Scientist: Which surface does this antibody Fv cover on its target, the RelE family toxin of a type II toxin-antitoxin system from Ferroplasma acidiphilum?

The target sequence: MTFEIVLTNEAENFIKKCDKDIRNRILKSIRRLEDDPEIEKPLTSILTGLWSLRIVDYRAIYQIKNNKLTVVVIKIGHRKNVY

The starting antibody: VH: EVQLQESGPSLVKPSQTLSLTCSVTGDSITNHFWSWIRKFPGNKLEYMGYINPFGSTYYHPSLKSRISITRDTSKNQYYLQLNSVTTEDTATYYCARTGSSYWGQGTSVTVSS VL: DIVLTQSPATLSVTPGDSVSLSCRASQSVSYSLHWYQQKSHESPRLLIKYAVLLESGIPSRFSGSGSGTDFTLSINSVETEDFGMYFCQQSFYYPRTFGGGTKLEIK

Colleague: The heavy chain covers the target's N-terminus and the strand residues Glu4 and Leu69. The light chain reaches from Glu4 across a helical face running from Glu12 to Glu34. Numbering is sequential along each chain, rather than by an antibody scheme. All structures and binding effects here are model predictions, and experiments might show otherwise.

Scientist: Take the starting design as the baseline, meaning the best so far. What about heavy-chain proline 53 to serine with light-chain tyrosine 50 to phenylalanine?

Colleague: That variant comes out far behind in the prediction. Heavy-chain Ser53 keeps the proline's contact with target Met1 but loses Leu69. Light-chain Phe50, in CDR-L2, still lies against target Ile5, Arg31 and Glu34, but has no hydroxyl to hydrogen-bond with Glu34. Either loss could matter.

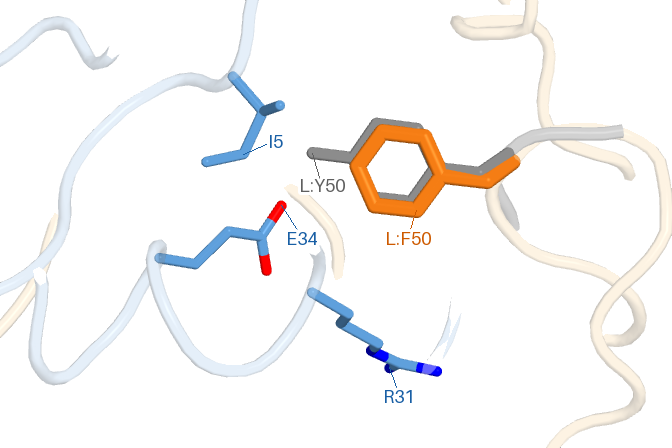
Light-chain tyrosine 50 to phenylalanine, with the old side chain gray, the new one orange, and target Ile5, Arg31 and Glu34 blue. Only one of the repeated predictions is pictured each time, with dashes for its possible hydrogen bonds; the discussion ignores those that don't recur across predictions.

Scientist: And heavy-chain tyrosine 50 to serine, with light-chain tyrosine 31 to asparagine and serine 32 to phenylalanine?

Colleague: The prediction puts it far behind, with no reliable placement on the target. In the baseline, light-chain Tyr31 of CDR-L1 nestles among target Glu12, Ile15, Lys16, Arg23 and Leu27 and hydrogen-bonds to the Lys16 backbone. The other two positions only graze the target, so losing that ring is a plausible, unproven cause.

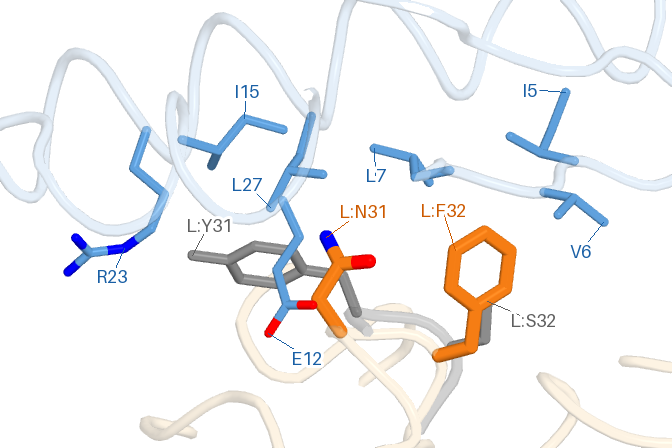
Light-chain tyrosine 31 to asparagine and serine 32 to phenylalanine, laid onto the baseline pose near target Ile5, Glu12, Ile15 and Leu27.

Scientist: What does light-chain tyrosine 50 to phenylalanine do alone?

Colleague: It comes out behind in the prediction. The ring keeps its neighbors but loses the hydrogen bond to target Glu34, suggesting that this carboxylate needs a donor. The drop is smaller than with heavy-chain Ser53 alongside, so that serine probably carries its own cost.

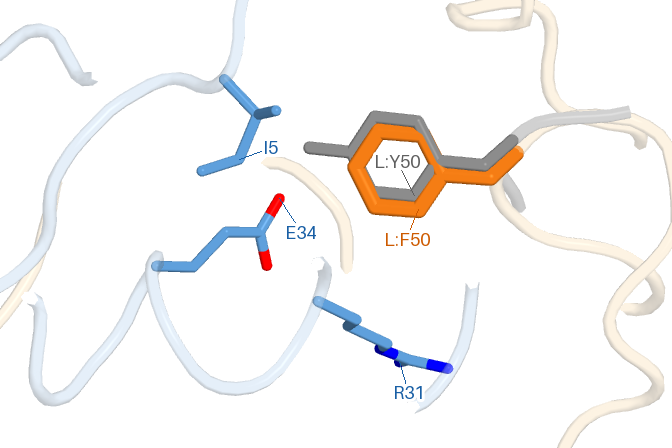
Light-chain tyrosine 50 to phenylalanine beside target Ile5, Arg31 and Glu34.

Scientist: How about light-chain tyrosine 31 to phenylalanine with arginine 96 to asparagine?

Colleague: This pair falls behind in the prediction. Neither new residue holds a stable contact, and the light chain's hydrogen bonds from Ser67 and Gly68 to target Glu12 disappear. Neutral asparagine cannot replace the salt bridge from light-chain Arg96, in CDR-L3, to target Glu4, which may help anchor the pose.

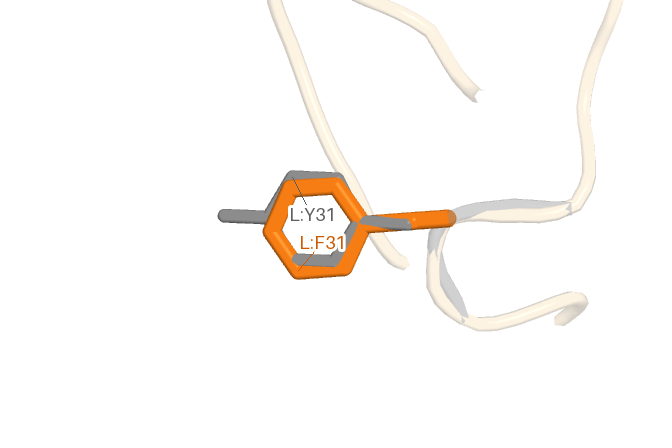
Light-chain tyrosine 31 to phenylalanine, with the old binder laid onto the new pose and no target residue close enough to draw.

Scientist: And light-chain serine 30 to arginine with tyrosine 50 to asparagine?

Colleague: It lands far behind in the prediction, without a dependable pose. Light-chain Ser30 normally touches target Glu12. Asparagine is probably too short to replace light-chain Tyr50 against target Ile5, Arg31 and Glu34, though the two effects cannot be separated.

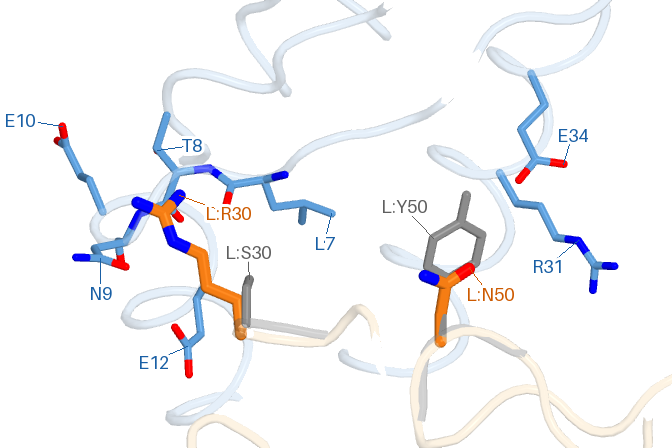
Light-chain serine 30 to arginine and tyrosine 50 to asparagine, laid onto the baseline pose near target Glu12, Arg31 and Glu34.

Scientist: What happens with heavy-chain phenylalanine 54 to tyrosine and light-chain arginine 96 to lysine?

Colleague: The variant comes out ahead in the prediction, and both mutations enter the baseline. Heavy-chain Tyr54, in CDR-H2, keeps target Met1 and Leu69, adds Asn67 and hydrogen-bonds to the Asn66 backbone. Light-chain Lys96 preserves the bridge to target Glu4, which also gains a hydrogen bond from light-chain Tyr94. These additions may outweigh contacts lost at target Glu12 and Val6.

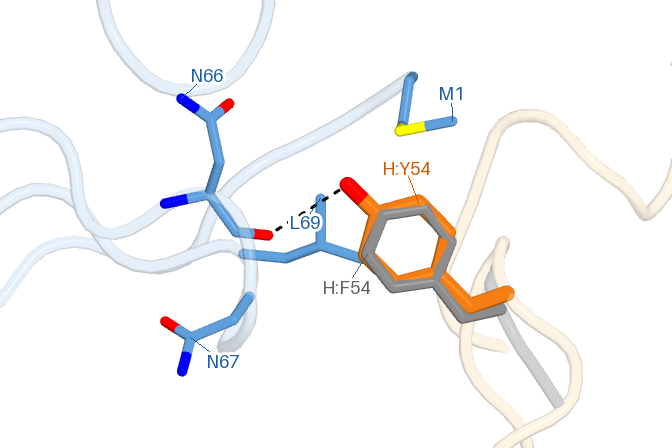
Heavy-chain phenylalanine 54 to tyrosine beside target Met1, Asn66, Asn67 and Leu69.

Scientist: Suppose we take heavy-chain tyrosine 54 to phenylalanine, with light-chain serine 30 to arginine?

Colleague: The prediction is about level, so the baseline stays. Heavy-chain Phe54 gives up target Asn66 and Asn67. Light-chain Arg30 stretches along target Leu7, Thr8 and Asn9, bonds to the Leu7 backbone and forms a salt bridge with Glu12. Gain and loss may cancel.

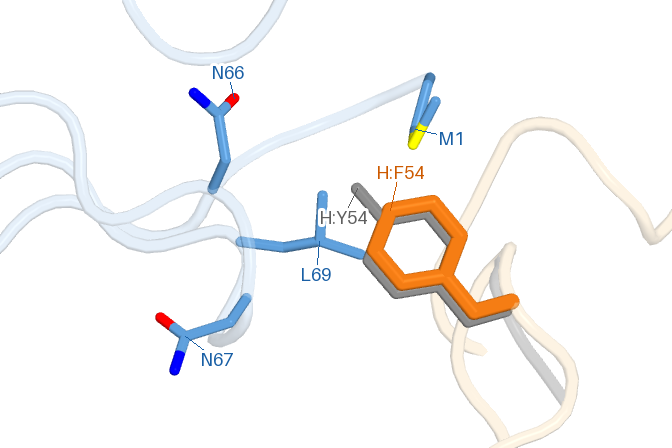
Heavy-chain tyrosine 54 to phenylalanine near target Met1, Asn66, Asn67 and Leu69.

Scientist: What about light-chain tyrosine 31 to methionine?

Colleague: It comes out behind in the prediction. Methionine retains target Glu12 and Ile15 but loses Lys16, Arg23, Leu27 and the backbone hydrogen bond. A slim, flexible chain apparently fills this site less well than a broad ring, despite new contacts nearby.

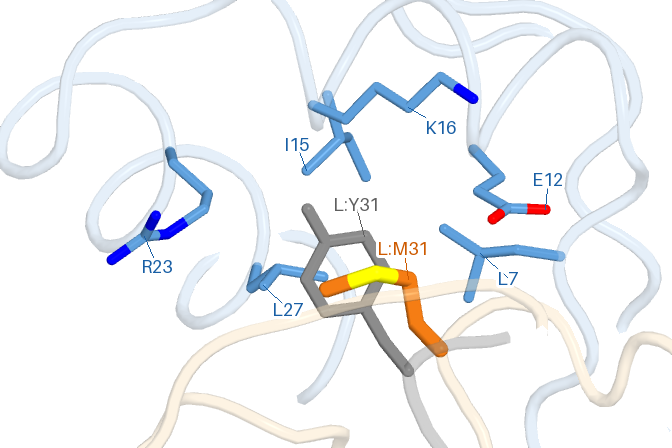
Light-chain tyrosine 31 to methionine among target Glu12, Ile15, Lys16, Arg23 and Leu27.

Scientist: And heavy-chain proline 53 to leucine?

Colleague: In the prediction, it falls behind. Leucine still touches target Met1 and Leu69, but heavy-chain Asn31 loses its backbone pairing with target Thr2, and heavy-chain Tyr54 loses Met1. Hydrogen bonds form elsewhere, so the explanation is uncertain, but proline's rigidity may position the loop in a way neither leucine nor serine can.

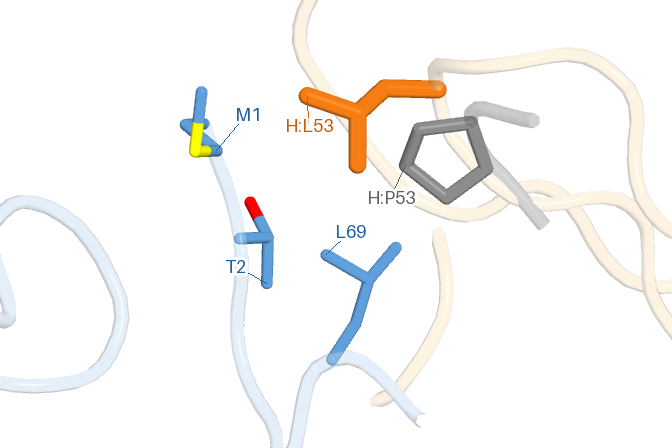
Heavy-chain proline 53 to leucine beside target Met1, Thr2 and Leu69.

Scientist: How does light-chain glutamate 55 to proline fare?

Colleague: The prediction places it behind. The glutamate forms a salt bridge with target Arg31, whereas proline makes no lasting contact. That charge may be especially useful because light-chain Lys49, also positive, sits close to the same arginine.

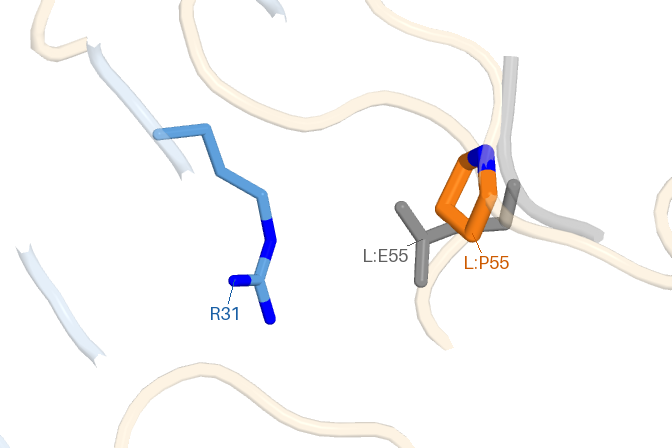
Light-chain glutamate 55 to proline near target Arg31.

Scientist: What of heavy-chain asparagine 31 to arginine, with light-chain tyrosine 31 to phenylalanine and tyrosine 94 to tryptophan?

Colleague: It comes out roughly even in the prediction and is not kept. Heavy-chain Arg31 preserves the backbone pairing with target Thr2, while light-chain Trp94 loses the hydrogen bond to Glu4. Light-chain Phe31 lacks the bond to target Lys16 but keeps the tyrosine's neighbors and adds Leu7. Phenylalanine can therefore fit, hinting that its earlier setback owes more to the missing charge at light-chain position 96.

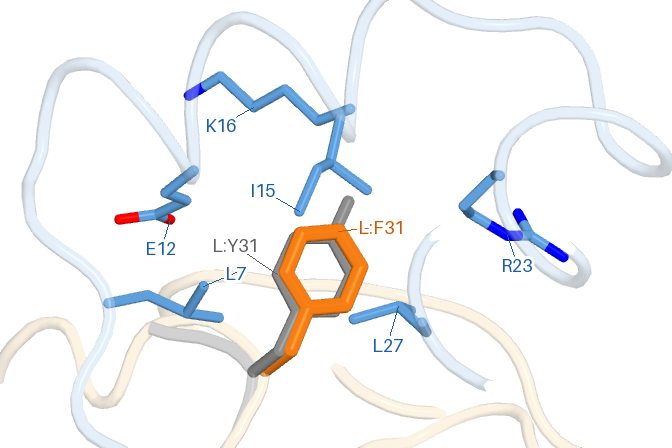
Light-chain tyrosine 31 to phenylalanine among target Leu7, Glu12, Ile15, Lys16, Arg23 and Leu27.

Scientist: And light-chain serine 30 to arginine with leucine 53 to phenylalanine?

Colleague: That comes out far behind in the prediction, and its position on the target is uncertain. Light-chain Leu53 normally rests against target Asn24, Leu27, Lys28 and Arg31, where a rigid ring may not fit. Since light-chain Arg30 is accommodated in an earlier variant, phenylalanine is the likelier problem.

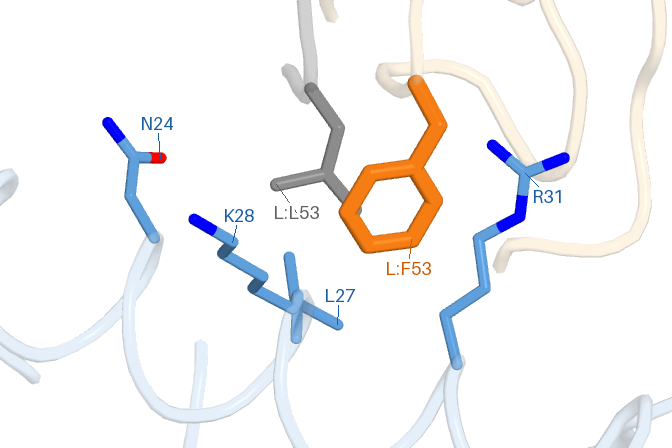
Light-chain leucine 53 to phenylalanine beside target Asn24, Leu27, Lys28 and Arg31.

Scientist: What about light-chain serine 28 to phenylalanine?

Colleague: It moves ahead in the prediction and joins the baseline. The serine only skims target Glu12, while the ring lies across Thr8, Asn9 and Glu12. Light-chain Ser30 and Ser67 also gain hydrogen bonds, to the target's Leu7 backbone and Glu12 respectively. Those bonds appear in weaker variants too, so the added surface coverage is the likelier benefit.

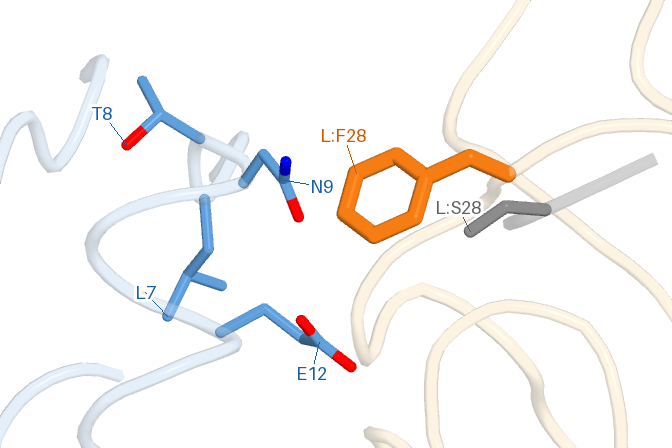
Light-chain serine 28 to phenylalanine beside target Leu7, Thr8, Asn9 and Glu12.

Scientist: And light-chain tyrosine 31 to aspartate with tyrosine 50 to serine?

Colleague: The prediction leaves it far behind, with no trustworthy pose. Both rings that cover the helical face give way to small polar groups, and the aspartate would bring negative charge near target Glu12, which is probably unfavorable.

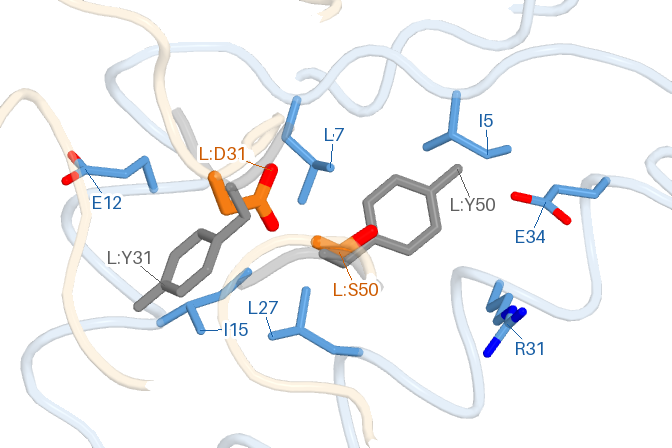
Light-chain tyrosine 31 to aspartate and tyrosine 50 to serine, laid onto the baseline pose near target Glu12, Ile15, Arg31 and Glu34.

Scientist: How about heavy-chain asparagine 31 to arginine and threonine 98 to asparagine, with light-chain lysine 96 to arginine?

Colleague: Together they come out ahead in the prediction, and all are carried forward. Heavy-chain Arg31 keeps the backbone bonds to target Thr2, heavy-chain position 98 still just brushes Glu4, and light-chain Arg96 maintains the salt bridge there. Only a closer fit of light-chain Tyr94 against Glu4 is new, so the contacts explain little, and no single mutation earns the credit.

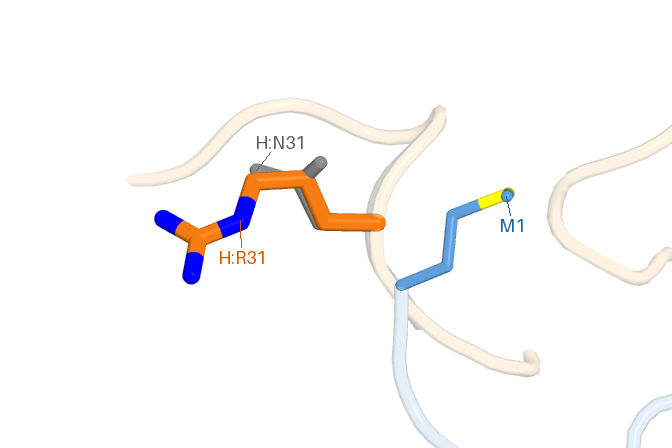
Heavy-chain asparagine 31 to arginine near target Met1.

Scientist: What does heavy-chain threonine 30 to valine do?

Colleague: The prediction is essentially unchanged, and the baseline stands. Both similarly sized side chains hardly reach target Met1, so the hydroxyl seems to matter little here.

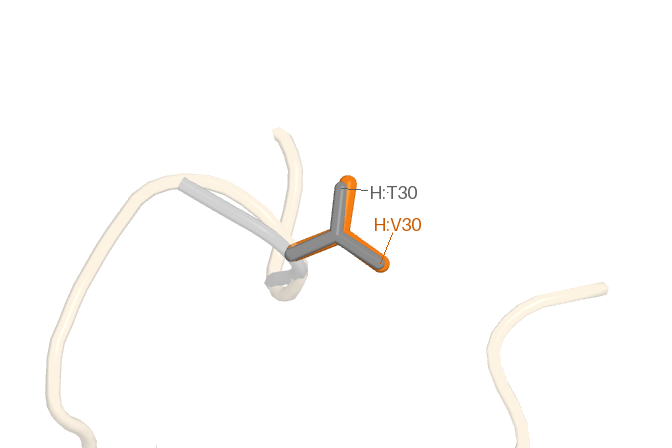
Heavy-chain threonine 30 to valine, with no target residue close enough to draw.

Scientist: And light-chain tyrosine 31 to valine with leucine 53 to phenylalanine?

Colleague: This variant comes out far behind in the prediction and has no convincing pose. Valine probably cannot span target Ile15 to Leu27 as tyrosine does, and phenylalanine may crowd the neighboring helix. Either could be responsible.

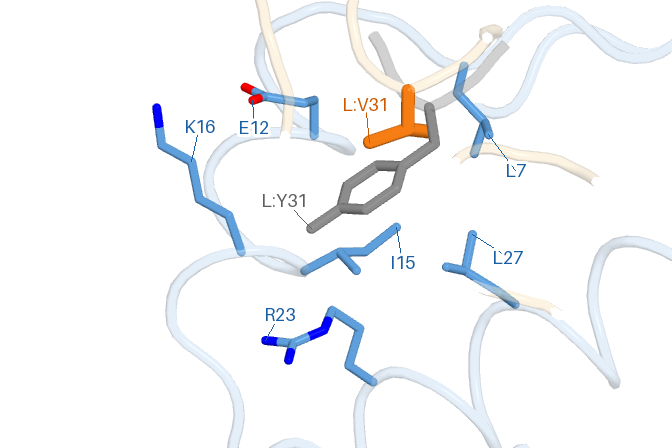
Light-chain tyrosine 31 to valine, laid onto the baseline pose near target Glu12, Ile15, Lys16, Arg23 and Leu27.

Scientist: Which design is best overall?

Colleague: The one with heavy-chain Arg31, Tyr54 and Asn98 and light-chain Phe28, with light-chain position 96 back at arginine. It comes out far ahead of the start in the prediction, with a confidently modelled interface.

Its sequence: VH: EVQLQESGPSLVKPSQTLSLTCSVTGDSITRHFWSWIRKFPGNKLEYMGYINPYGSTYYHPSLKSRISITRDTSKNQYYLQLNSVTTEDTATYYCARNGSSYWGQGTSVTVSS VL: DIVLTQSPATLSVTPGDSVSLSCRASQFVSYSLHWYQQKSHESPRLLIKYAVLLESGIPSRFSGSGSGTDFTLSINSVETEDFGMYFCQQSFYYPRTFGGGTKLEIK

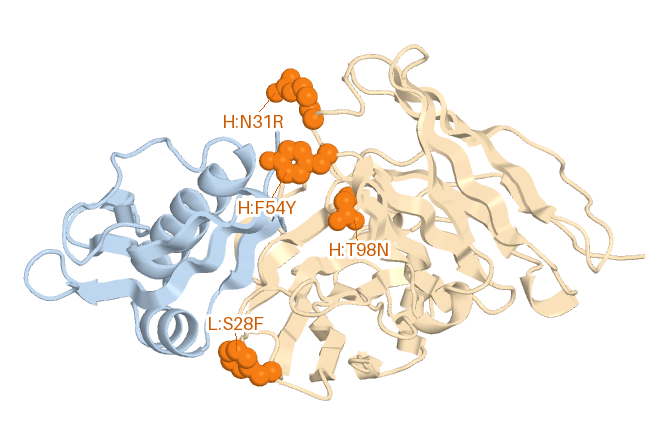
The whole final complex, with the target pale blue, the binder pale orange and side chains that differ from the start as orange spheres.

Scientist: So what does this target want from a binder?

Colleague: On the helical face, the predictions favor light-chain aromatics: phenylalanine at 28 over target Thr8, Asn9 and Glu12, tyrosine or possibly phenylalanine at 31, and tyrosine at 50 to bond with target Glu34. They favor complementary charges, with light-chain Glu55 facing target Arg31 and arginine or lysine at light-chain 96 facing target Glu4. Near target Met1 and Leu69, they favor heavy-chain Pro53 and Tyr54, with the backbone of heavy-chain position 31 paired to target Thr2. They argue against smaller side chains at light-chain 31 and 50, removing either of those salt bridges, replacing the heavy-chain proline and, more tentatively, swapping light-chain Leu53 for a ring.